# Mutating an antibody Fv against a polymerase nucleotidyl transferase domain-containing protein

The target is a polymerase nucleotidyl transferase domain-containing protein: MGKKEQILLKIKNSIRQEDPNAEIILYGSRARGTSSKMFDWDILVLTDKSANINETEDNFRNYLYDIELETGQIISTLVYSKDYWNNILKFSSLYINVSNEGIRL

Starting Fv (chains numbered sequentially; H: marks heavy, L: light, and target residues have no prefix): VH: EVQLVQSGAEVKKPGSSVKVSCKASGYTFNTYLLSWVRQAPGQGLEWMGVILIKNGITNYAQKFQGRVTITADESTSTAYMELSSLRSEDTAVYYCARQVRRKSDEGGYWGQGTLVTVSS VL: NFMLTQPHSVSESPGKTVTISCTRSSGGRISRRLQWYQQRPGSAPTTVIYEANKRPSGVPDRFSGSIDSSSNSASLTISGLKTEDEADYYCQSQPRILSPAVFGGGTKLTVL

Co-folded model of the target and the binder:
């Protein structure tokens, strides 16, 4: 298993530990294959837990922090509810870019 | 068992530089963030910057940008903070501090502090 | 880019309970990545709470921490107050791994 796949598996497992039903999408330069070692891993998390999304995001960040320390990689996250993503953000440039280039984990 | 042992006190003249060392033991050096924090006499704690030792990436407080350099030597498990263009208001105790990790069940640890006095 | 505000001083008698607040300024939600440090005169700080409510090994369970999202604040609570608890207490938050760490201004606890 390559280094990219190992990091993505760690990210997936950590997020799924907090929210087993989360949709997890890699986007940005790492998804396009244009990244360098200095670029973040841009991770979009779509969750059904809209009522406590802030607490859920905090828990994601805590788990990902350990991955960042162990691997030396920087992980940026965006967390939205699935409803907000698909109904409010569907015409945004982010939604379009993720739809075109995103890699579902 | 975790220890952060800093270099000794220094007296410096304005315009010079100081380099404070922080030797870590009792843990795996490159699996934690290490920060530098200073405290002027009678004042609170002031964050200066941090290093992600695994890859050497640093971030500095805007106040110190351009004057501070934080480095680490993994072979000796030692971190360094260098502050240049010293002024009297840089007189402070300088601490290294290991940041907390969720998985370790351990809080952060602090060095004993290094007094740097800047006087003419 | 935020501030953490603490009361300048608090005092209370031995055996009683004290709570020290740490309020984040506008521009974001207070993070669970929040620590409390104790500093006795002439000594280096030591960690008494990390990640908002966790105690390092060796810290007595009379020290506890919490987050109140409605007031955007964290609290350090010390029950069964002892004279050796007299110290300065700082909250600190670094929400992201390489973001600037922010310290509160510190609270002087007097035990009398």
């Amino acid at each position: 298993m390559g280094k990219k796949e190992q990091i993505l598996l760690k990210i997936k497992n950590s997020i799924r530990q907090e929210d087993p039903n989360a949709e997890i999408i890699l986007y940005g330069s790492r998804a396009r294959g244009t990244s360098s070692k200095m670029f973040d891993w841009d991770i979009l998390v779509l969750t059904d837990k809209s009522a406590n999304i802030n607490e859920t995001e905090d828990n994601f960040r805590n788990y990902l922090y350990d991955i960042e320390l162990e691997t030396g990689q920087i992980i940026s996250t965006l967390v939205y509810s699935k409803d907000y993503w698909n109904n409010i953000l569907k015409f945004s440039s982010l939604y379009i870019n993720v739809s075109n280039e995103g890699i579902r984990l | 068992e975790v220890q952060l042992v800093q270099s000794g006190a220094e007296v410096k003249k304005p315009g010079s530089s100081v380099k404070v060392s922080c030797k870590a033991s009792g843990y795996t050096f490159n699996t934690y963030l290490l920060s530098w924090v200073r405290q002027a006499p009678g004042q609170g704690l002031e964050w200066m910057g941090v290093i992600l030792i695994k890859n050497g990436i640093t971030n500095y407080a805007q106040k110190f940008q351009g004057r501070v350099t934080i480095t680490a030597d993994e072979s000796t498990s030692t971190a360094y903070m260098e502050l240049s263009s010293l002024r009297s208001e840089d007189t402070a105790v300088y601490y290294c501090a290991r940041q907390v990790r969720r998985k370790s069940d351990e809080g952060g640890y602090w060095g004993q502090g290094t007094l740097v006095t800047v006087s003419s | 880019n935020f501030m953490l505000t603490q009361p300048h001083s608090v005092s209370e008698s031995p055996g009683k309970t004290v709570t020290i607040s740490c309020t984040r300024s506008s521009g974001g939600r207070i993070s669970r990545r929040l620590q409390w440090y104790q500093q006795r005169p002439g000594s280096a700080p030591t960690t008494v709470i990390y990640e908002a409510n966790k105690r390092p090994s060796g810290v007595p369970d009379r020290f506890s921490g919490s987050i109140d999202s409605s007031s955007n604040s964290a609290s350090l609570t010390i029950s069964g107050l002892k004279t050796e608890d007299e110290a300065d207490y700082y909250c600190q938050s670094q929400p992201r791994i390489l973001s600037p760490a922010v310290f509160g201004g510190g609270t002087k606890l007097t035990v009398l």

All structures and outcomes here are computational predictions about the interface, not measurements.

## Trial 1

Problem: What would you expect H:L52V/H:R102E/L:R32Q/L:R96W to do to binding, if anything?

Solution: It is predicted to weaken binding greatly. In the starting design, H:Leu52 rests on Leu69 and Gly72, H:Arg102 pairs with Asp66, L:Arg32 hydrogen-bonds to Asn59, and L:Arg96 to Ser76 and the Ile75 backbone. The variant cannot be placed reliably. A glutamate facing Asp66 may be repelled, but no mutation can be singled out.

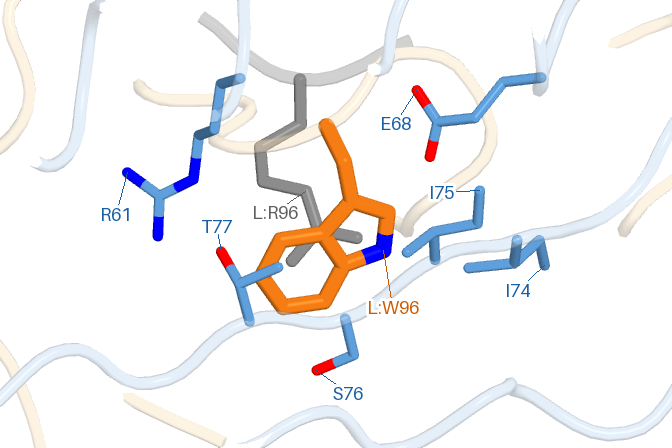
L:R96W near Arg61, Ile75 and Ser76, with the old side chain gray, the new one orange and target residues blue. The close-ups each come from a single predicted structure, whose polar contacts are dashed; only those that persist from model to model count as bonds in the text.

## Trial 2

Problem: The claim is that L:R29Q makes a better binder than the starting design. Agree or disagree?

Solution: Agree, it is predicted to bind better, and it becomes the working design. Glutamine stays against Asn54 but gives up arginine's hydrogen bond to that backbone and its salt bridge to Asp58. L:Ser31 and the L:Arg32 backbone now hydrogen-bond to Asp58, which may more than compensate. Elsewhere, L:Arg96 loses its bond to Ser76.

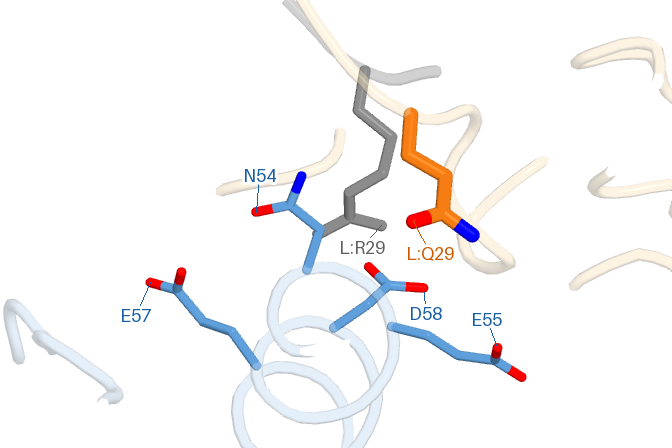
L:R29Q beside Asn54, Glu57 and Asp58.

## Trial 3

Problem: Is H:Y32M/H:Q99W/H:R102S/L:R96E a stronger or weaker binder than the working design?

Solution: Much weaker, by prediction. H:Ser102 loses arginine's salt bridge to Asp66 and its packing on Asn62 and Tyr63, while H:Lys54 and H:Arg101 lose their bonds to Glu70. L:Glu96 removes a like-charge encounter with Arg61 yet only grazes it, and neither H:Met32 nor H:Trp99 finds a lasting contact. The losses around the acidic helix plausibly dominate.

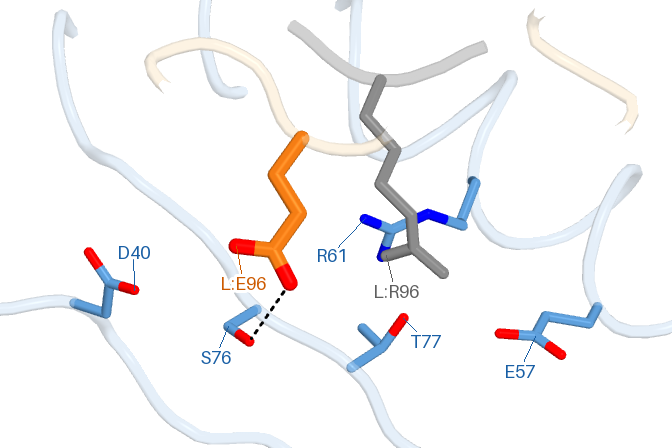
L:R96E with Glu57, Arg61 and Ser76.

## Trial 4

Problem: How would you expect L:R96K to affect binding?

Solution: The prediction is weaker binding. L:Arg96, in CDR-L3, lies near the similarly charged Arg61; lysine keeps the charge but makes no stable contact. Farther off, L:Arg33 loses its hydrogen bond to Asn62 and H:Lys54 gains packing on Glu70. The local contacts do not explain the preference for arginine.

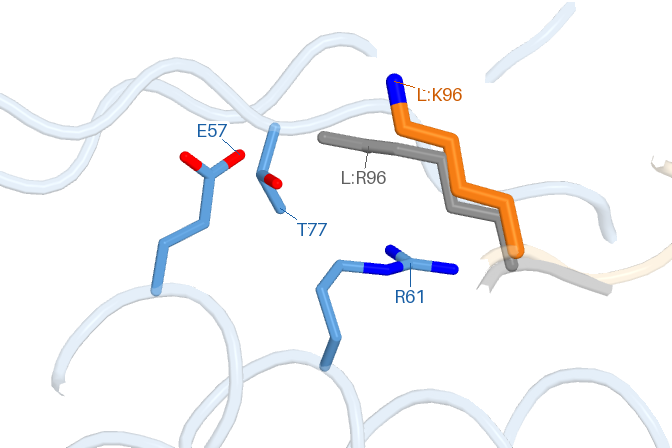
L:R96K with Glu57, Arg61 and Thr77.

## Trial 5

Problem: Suppose someone claims that H:N30V improves on the working design. Do you agree?

Solution: Disagree; predicted binding is far worse. H:Asn30, in CDR-H1, only brushes Leu69, and the variant has no trustworthy pose, so contacts offer no explanation. Possibly the branched, nonpolar valine disturbs the loop's shape.

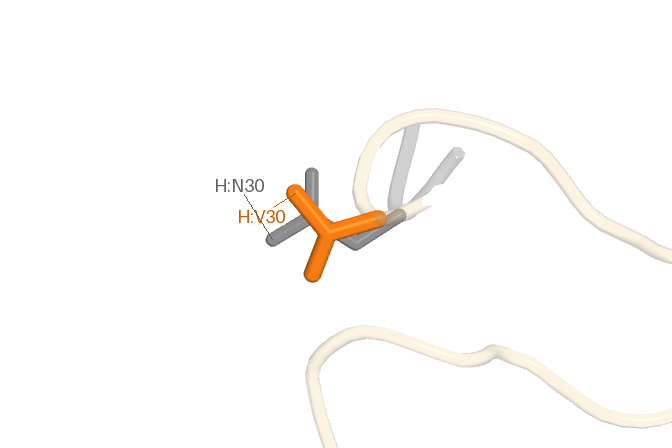
H:N30V laid onto the working design's pose, with no target residue close enough to draw.

## Trial 6

Problem: Does H:Y32M/H:K54H/L:S31N/L:R32Y bind more strongly or more weakly than the working design?

Solution: Far more weakly, as modelled. Beforehand, H:Lys54 hydrogen-bonds to the Glu70 backbone, L:Ser31 to Asp58, and L:Arg32 to Asp58 and Asn59, while H:Tyr32 skims Leu69. No dependable pose emerges afterward. Disturbing polar contacts on both chains at once may be too costly.

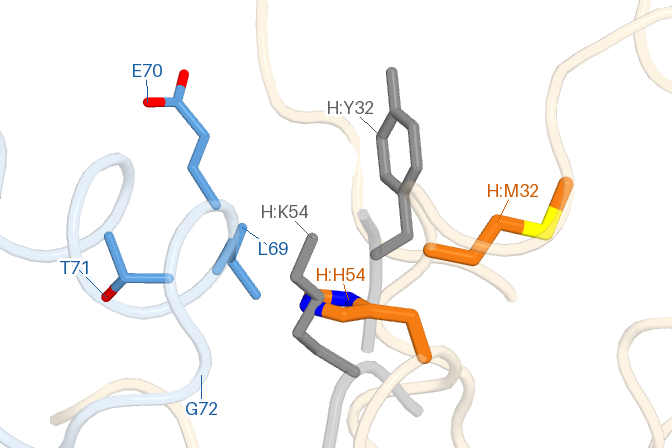
H:K54H/H:Y32M laid onto the working design's pose, near Leu69, Glu70, Thr71 and Gly72.

## Trial 7

Problem: What, if anything, should H:I57R/L:Q29R/L:R32K/L:R33T do to binding?

Solution: It strengthens predicted binding, and all four mutations enter the working design. Where H:Ile57 has no lasting contact, H:Arg57 reaches from CDR-H2 to a target loop, forming a salt bridge with Asp40, lying against Met38 and bonding to its backbone. L:Arg29 recovers its bonds to Asn54 and Asp58, L:Lys32 keeps the bond to Asn59, and L:Thr33 releases Asn62 and Tyr65.

H:Arg102 and H:Lys103 lose their salt bridges to Asp66 and Glu70. The new loop contact may outweigh the losses, though its contribution is not isolated.

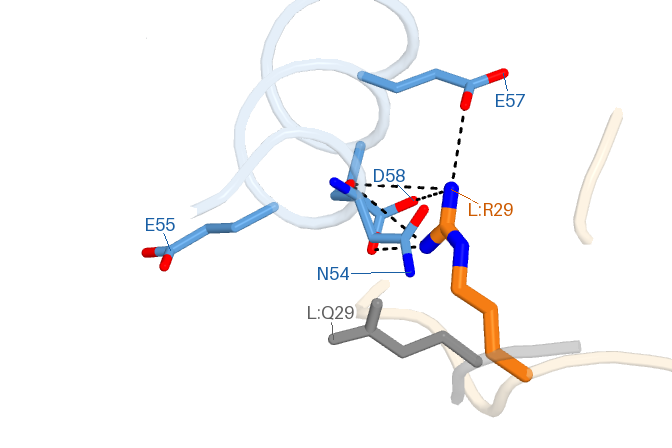
L:Q29R beside Asn54, Glu57 and Asp58.

## Trial 8

Problem: H:D105S/L:T33R binds better than the working design. Agree or disagree?

Solution: Disagree; the two are predicted to be about equal, and the working design stands. L:Arg33 regains its hydrogen bond to Asn62 and packing on Tyr65, while neither H:Asp105 nor H:Ser105 engages the target. H:Arg102 recovers its Asp66 salt bridge but loses its backbone bond to Asp66 and its packing on Tyr65. These exchanges may simply cancel.

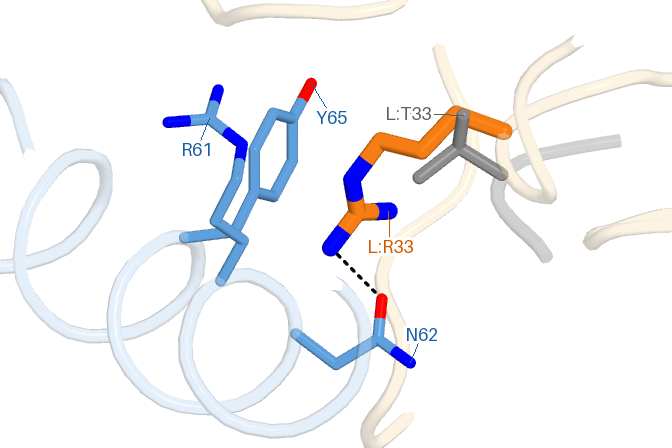
L:T33R with Arg61, Asn62 and Tyr65.

## Trial 9

Problem: Is H:L52F/H:Q99G stronger or weaker than the working design?

Solution: Stronger in the prediction, and both mutations are carried forward. H:Phe52 keeps leucine's contacts with Leu69 and Gly72 and extends to Glu68 and Ile74. The broad ring plausibly covers more nonpolar surface at the end of the target helix. Neither H:Gln99 nor H:Gly99 holds the target, but glycine could alter CDR-H3, so the credit belongs to the pair. H:Arg101 loses a salt bridge to Asp66.

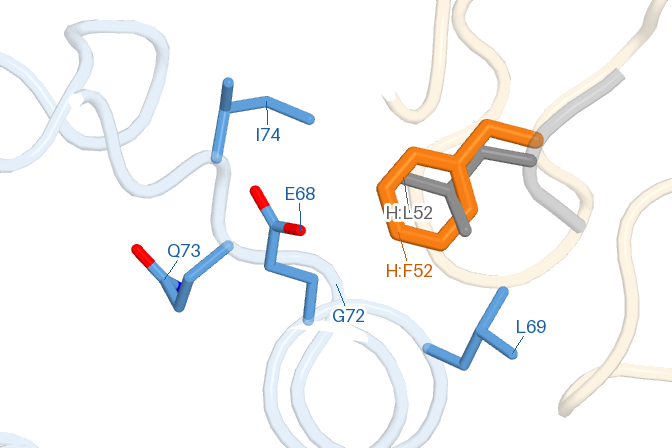
H:L52F with Glu68, Leu69, Gly72 and Ile74.

## Trial 10

Problem: What effect on binding do you expect from H:N30G/H:N55H/H:V100I/L:I97Y?

Solution: A large predicted weakening. L:Tyr97 retains isoleucine's packing on Tyr65, Glu68, Leu69 and Ile74 and adds Gly72, while H:Phe52 loses Glu68 and Gly72. The rings may be competing for one patch. H:His55 preserves the bond to the Gly72 backbone, H:Ile100 remains marginal, and H:Gly30 loses a faint touch on Leu69, although any of these could contribute.

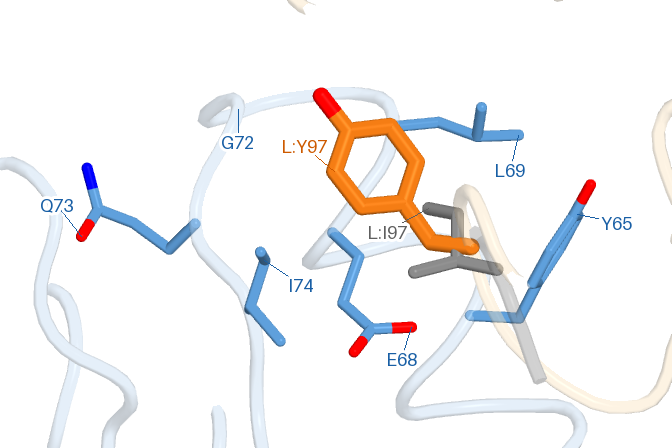
L:I97Y with Tyr65, Glu68, Leu69, Gly72 and Ile74.

## Trial 11

Problem: Would you agree that H:Y32D/H:F52L/H:V100P/L:R96N binds better than the working design?

Solution: Disagree; it is computed to bind far worse. H:Leu52 keeps only Gly72 from the patch phenylalanine covers, and H:Asp32 and H:Pro100 no longer brush Leu69. L:Asn96 gains a hydrogen bond to Glu68, but H:Arg101 loses its Glu70 salt bridge. Thinner packing and added negative charge near an acidic surface are both plausible causes.

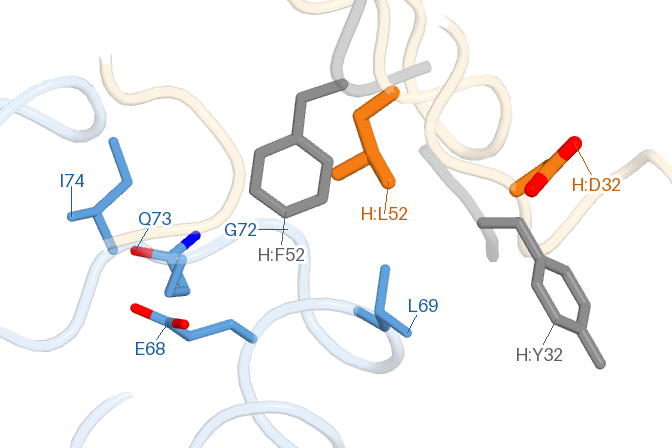
H:F52L/H:Y32D with Glu68, Leu69, Gly72 and Ile74.

## Trial 12

Problem: Does H:V100P alone give a stronger or weaker binder?

Solution: Neither; it is predicted to be on par with the working design and is not kept. Proline, like valine, just grazes Tyr65 and Leu69. CDR-H3 seems to tolerate the backbone restriction, suggesting that the drop in trial 11 comes from the other mutations or their combination with it.

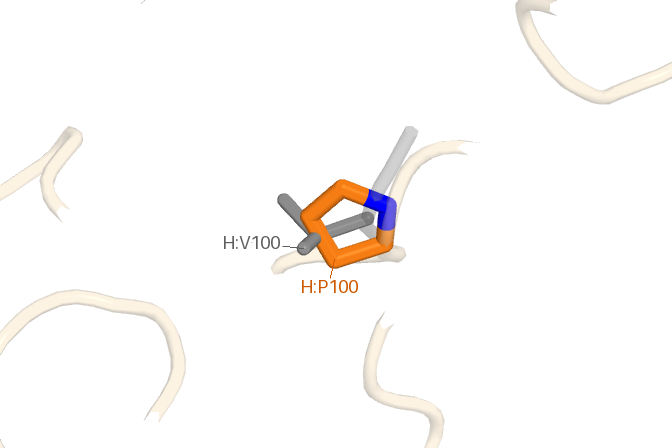
H:V100P, with no target residue near enough to draw.

## Trial 13

Problem: What would you expect of L:R29Y?

Solution: Little change in predicted binding, so L:Arg29 stays. Tyrosine still leans on Asn54 but forfeits the backbone hydrogen bond and the salt bridges to Glu57 and Asp58. L:Ser31 and the L:Lys32 backbone pick up Asp58. As in trial 2, neighbours in CDR-L1 appear able to stand in for arginine.

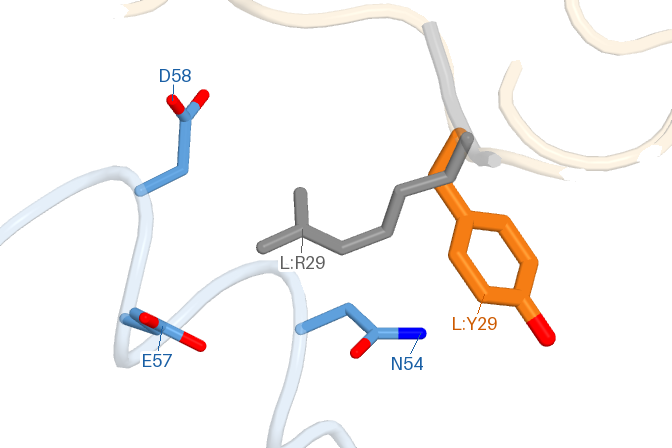
L:R29Y beside Asn54, Glu57 and Asp58.

## Trial 14

Problem: Take the claim that H:F52D makes a better binder. Agree or disagree?

Solution: Disagree; modelled binding is far worse. H:Phe52 covers Glu68, Leu69, Gly72 and Ile74, whereas the aspartate variant cannot be positioned with confidence. A short, charged side chain probably leaves that surface uncovered, is costly to bury and may repel Glu68.

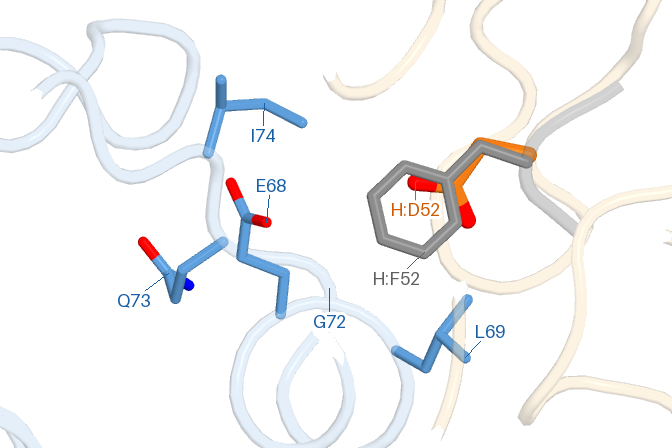
H:F52D laid onto the working design's pose, near Glu68, Leu69, Gly72 and Ile74.

## Trial 15

Problem: Is H:L33Y a stronger or weaker binder than the working design?

Solution: It is predicted to be much weaker. H:Leu33, in CDR-H1, sits against Leu69; tyrosine meets Tyr65 instead, and H:Lys103 gains packing on Asp66. The bulkier ring probably cannot reproduce leucine's fit against Leu69.

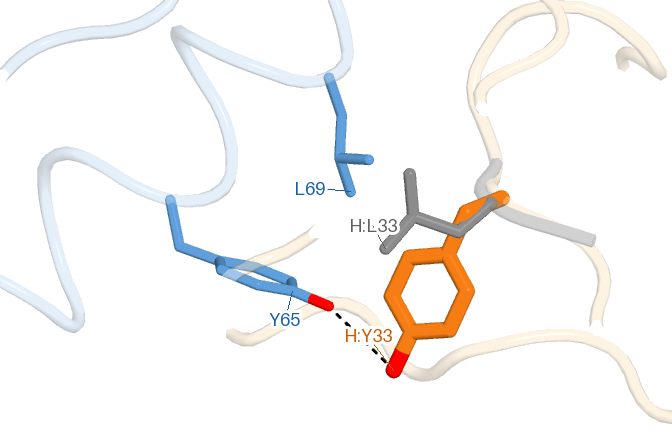
H:L33Y with Tyr65 and Leu69.

## Trial 16

Problem: How should H:R101S/H:R102N/H:K103R/L:I97L change binding, if at all?

Solution: Predicted binding falls sharply. H:Arg101 lies along Asp66, Leu69 and Glu70 and forms a salt bridge with Glu70, whereas serine hardly reaches the helix. H:Asn102 bonds to the Asn62 backbone and H:Arg103 pairs with Asp66 and Glu70, but L:Leu97 loses Ile74 and H:Leu33 loses Leu69. The new polar contacts apparently cannot replace the lost packing.

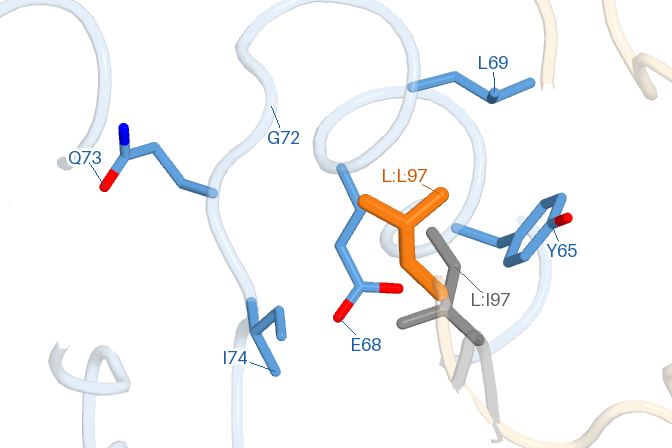
L:I97L with Tyr65, Glu68, Leu69 and Ile74.

## What this target wants

The best design is that of trial 9, carrying H:L52F/H:I57R/H:Q99G/L:R32K/L:R33T relative to the start. It is predicted to bind far better than the starting design, with moderate confidence in its modelled interface.

Final sequence: VH: EVQLVQSGAEVKKPGSSVKVSCKASGYTFNTYLLSWVRQAPGQGLEWMGVIFIKNGRTNYAQKFQGRVTITADESTSTAYMELSSLRSEDTAVYYCARGVRRKSDEGGYWGQGTLVTVSS VL: NFMLTQPHSVSESPGKTVTISCTRSSGGRISKTLQWYQQRPGSAPTTVIYEANKRPSGVPDRFSGSIDSSSNSASLTISGLKTEDEADYYCQSQPRILSPAVFGGGTKLTVL

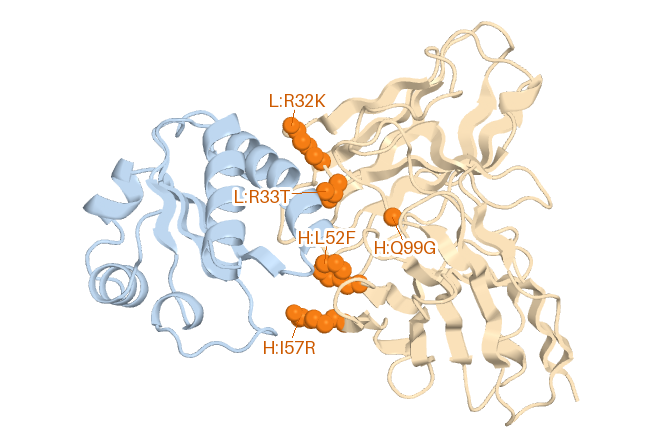
The final complex, with the target pale blue, the binder pale orange and side chains that differ from the start as orange spheres.

The predictions favor closely fitted nonpolar side chains around Leu69 and Ile74: H:Leu33, H:Phe52 and L:Ile97. Single mutations argue strongly against H:Asp52 and H:Tyr33, while the case for L:Ile97 rests on combined mutations.

Around that patch, they favor positive charges and hydrogen-bond donors. H:Arg101 meets Glu70, H:Arg57 reaches Met38 and Asp40, and H:Lys54 and H:Asn55 bond to the backbone at Glu70 and Gly72. The backbones of H:Arg102 and H:Lys103 hold Asp66, and L:Lys32 bonds to Asn59. The site of L:Arg29 is more forgiving, accepting glutamine or tyrosine as its neighbours take over Asp58.

They also favor keeping H:Asn30 and L:Arg96, where the single substitutions tried lower predicted binding despite little direct contact, and they give no support to trading the packing around Leu69 for extra salt bridges.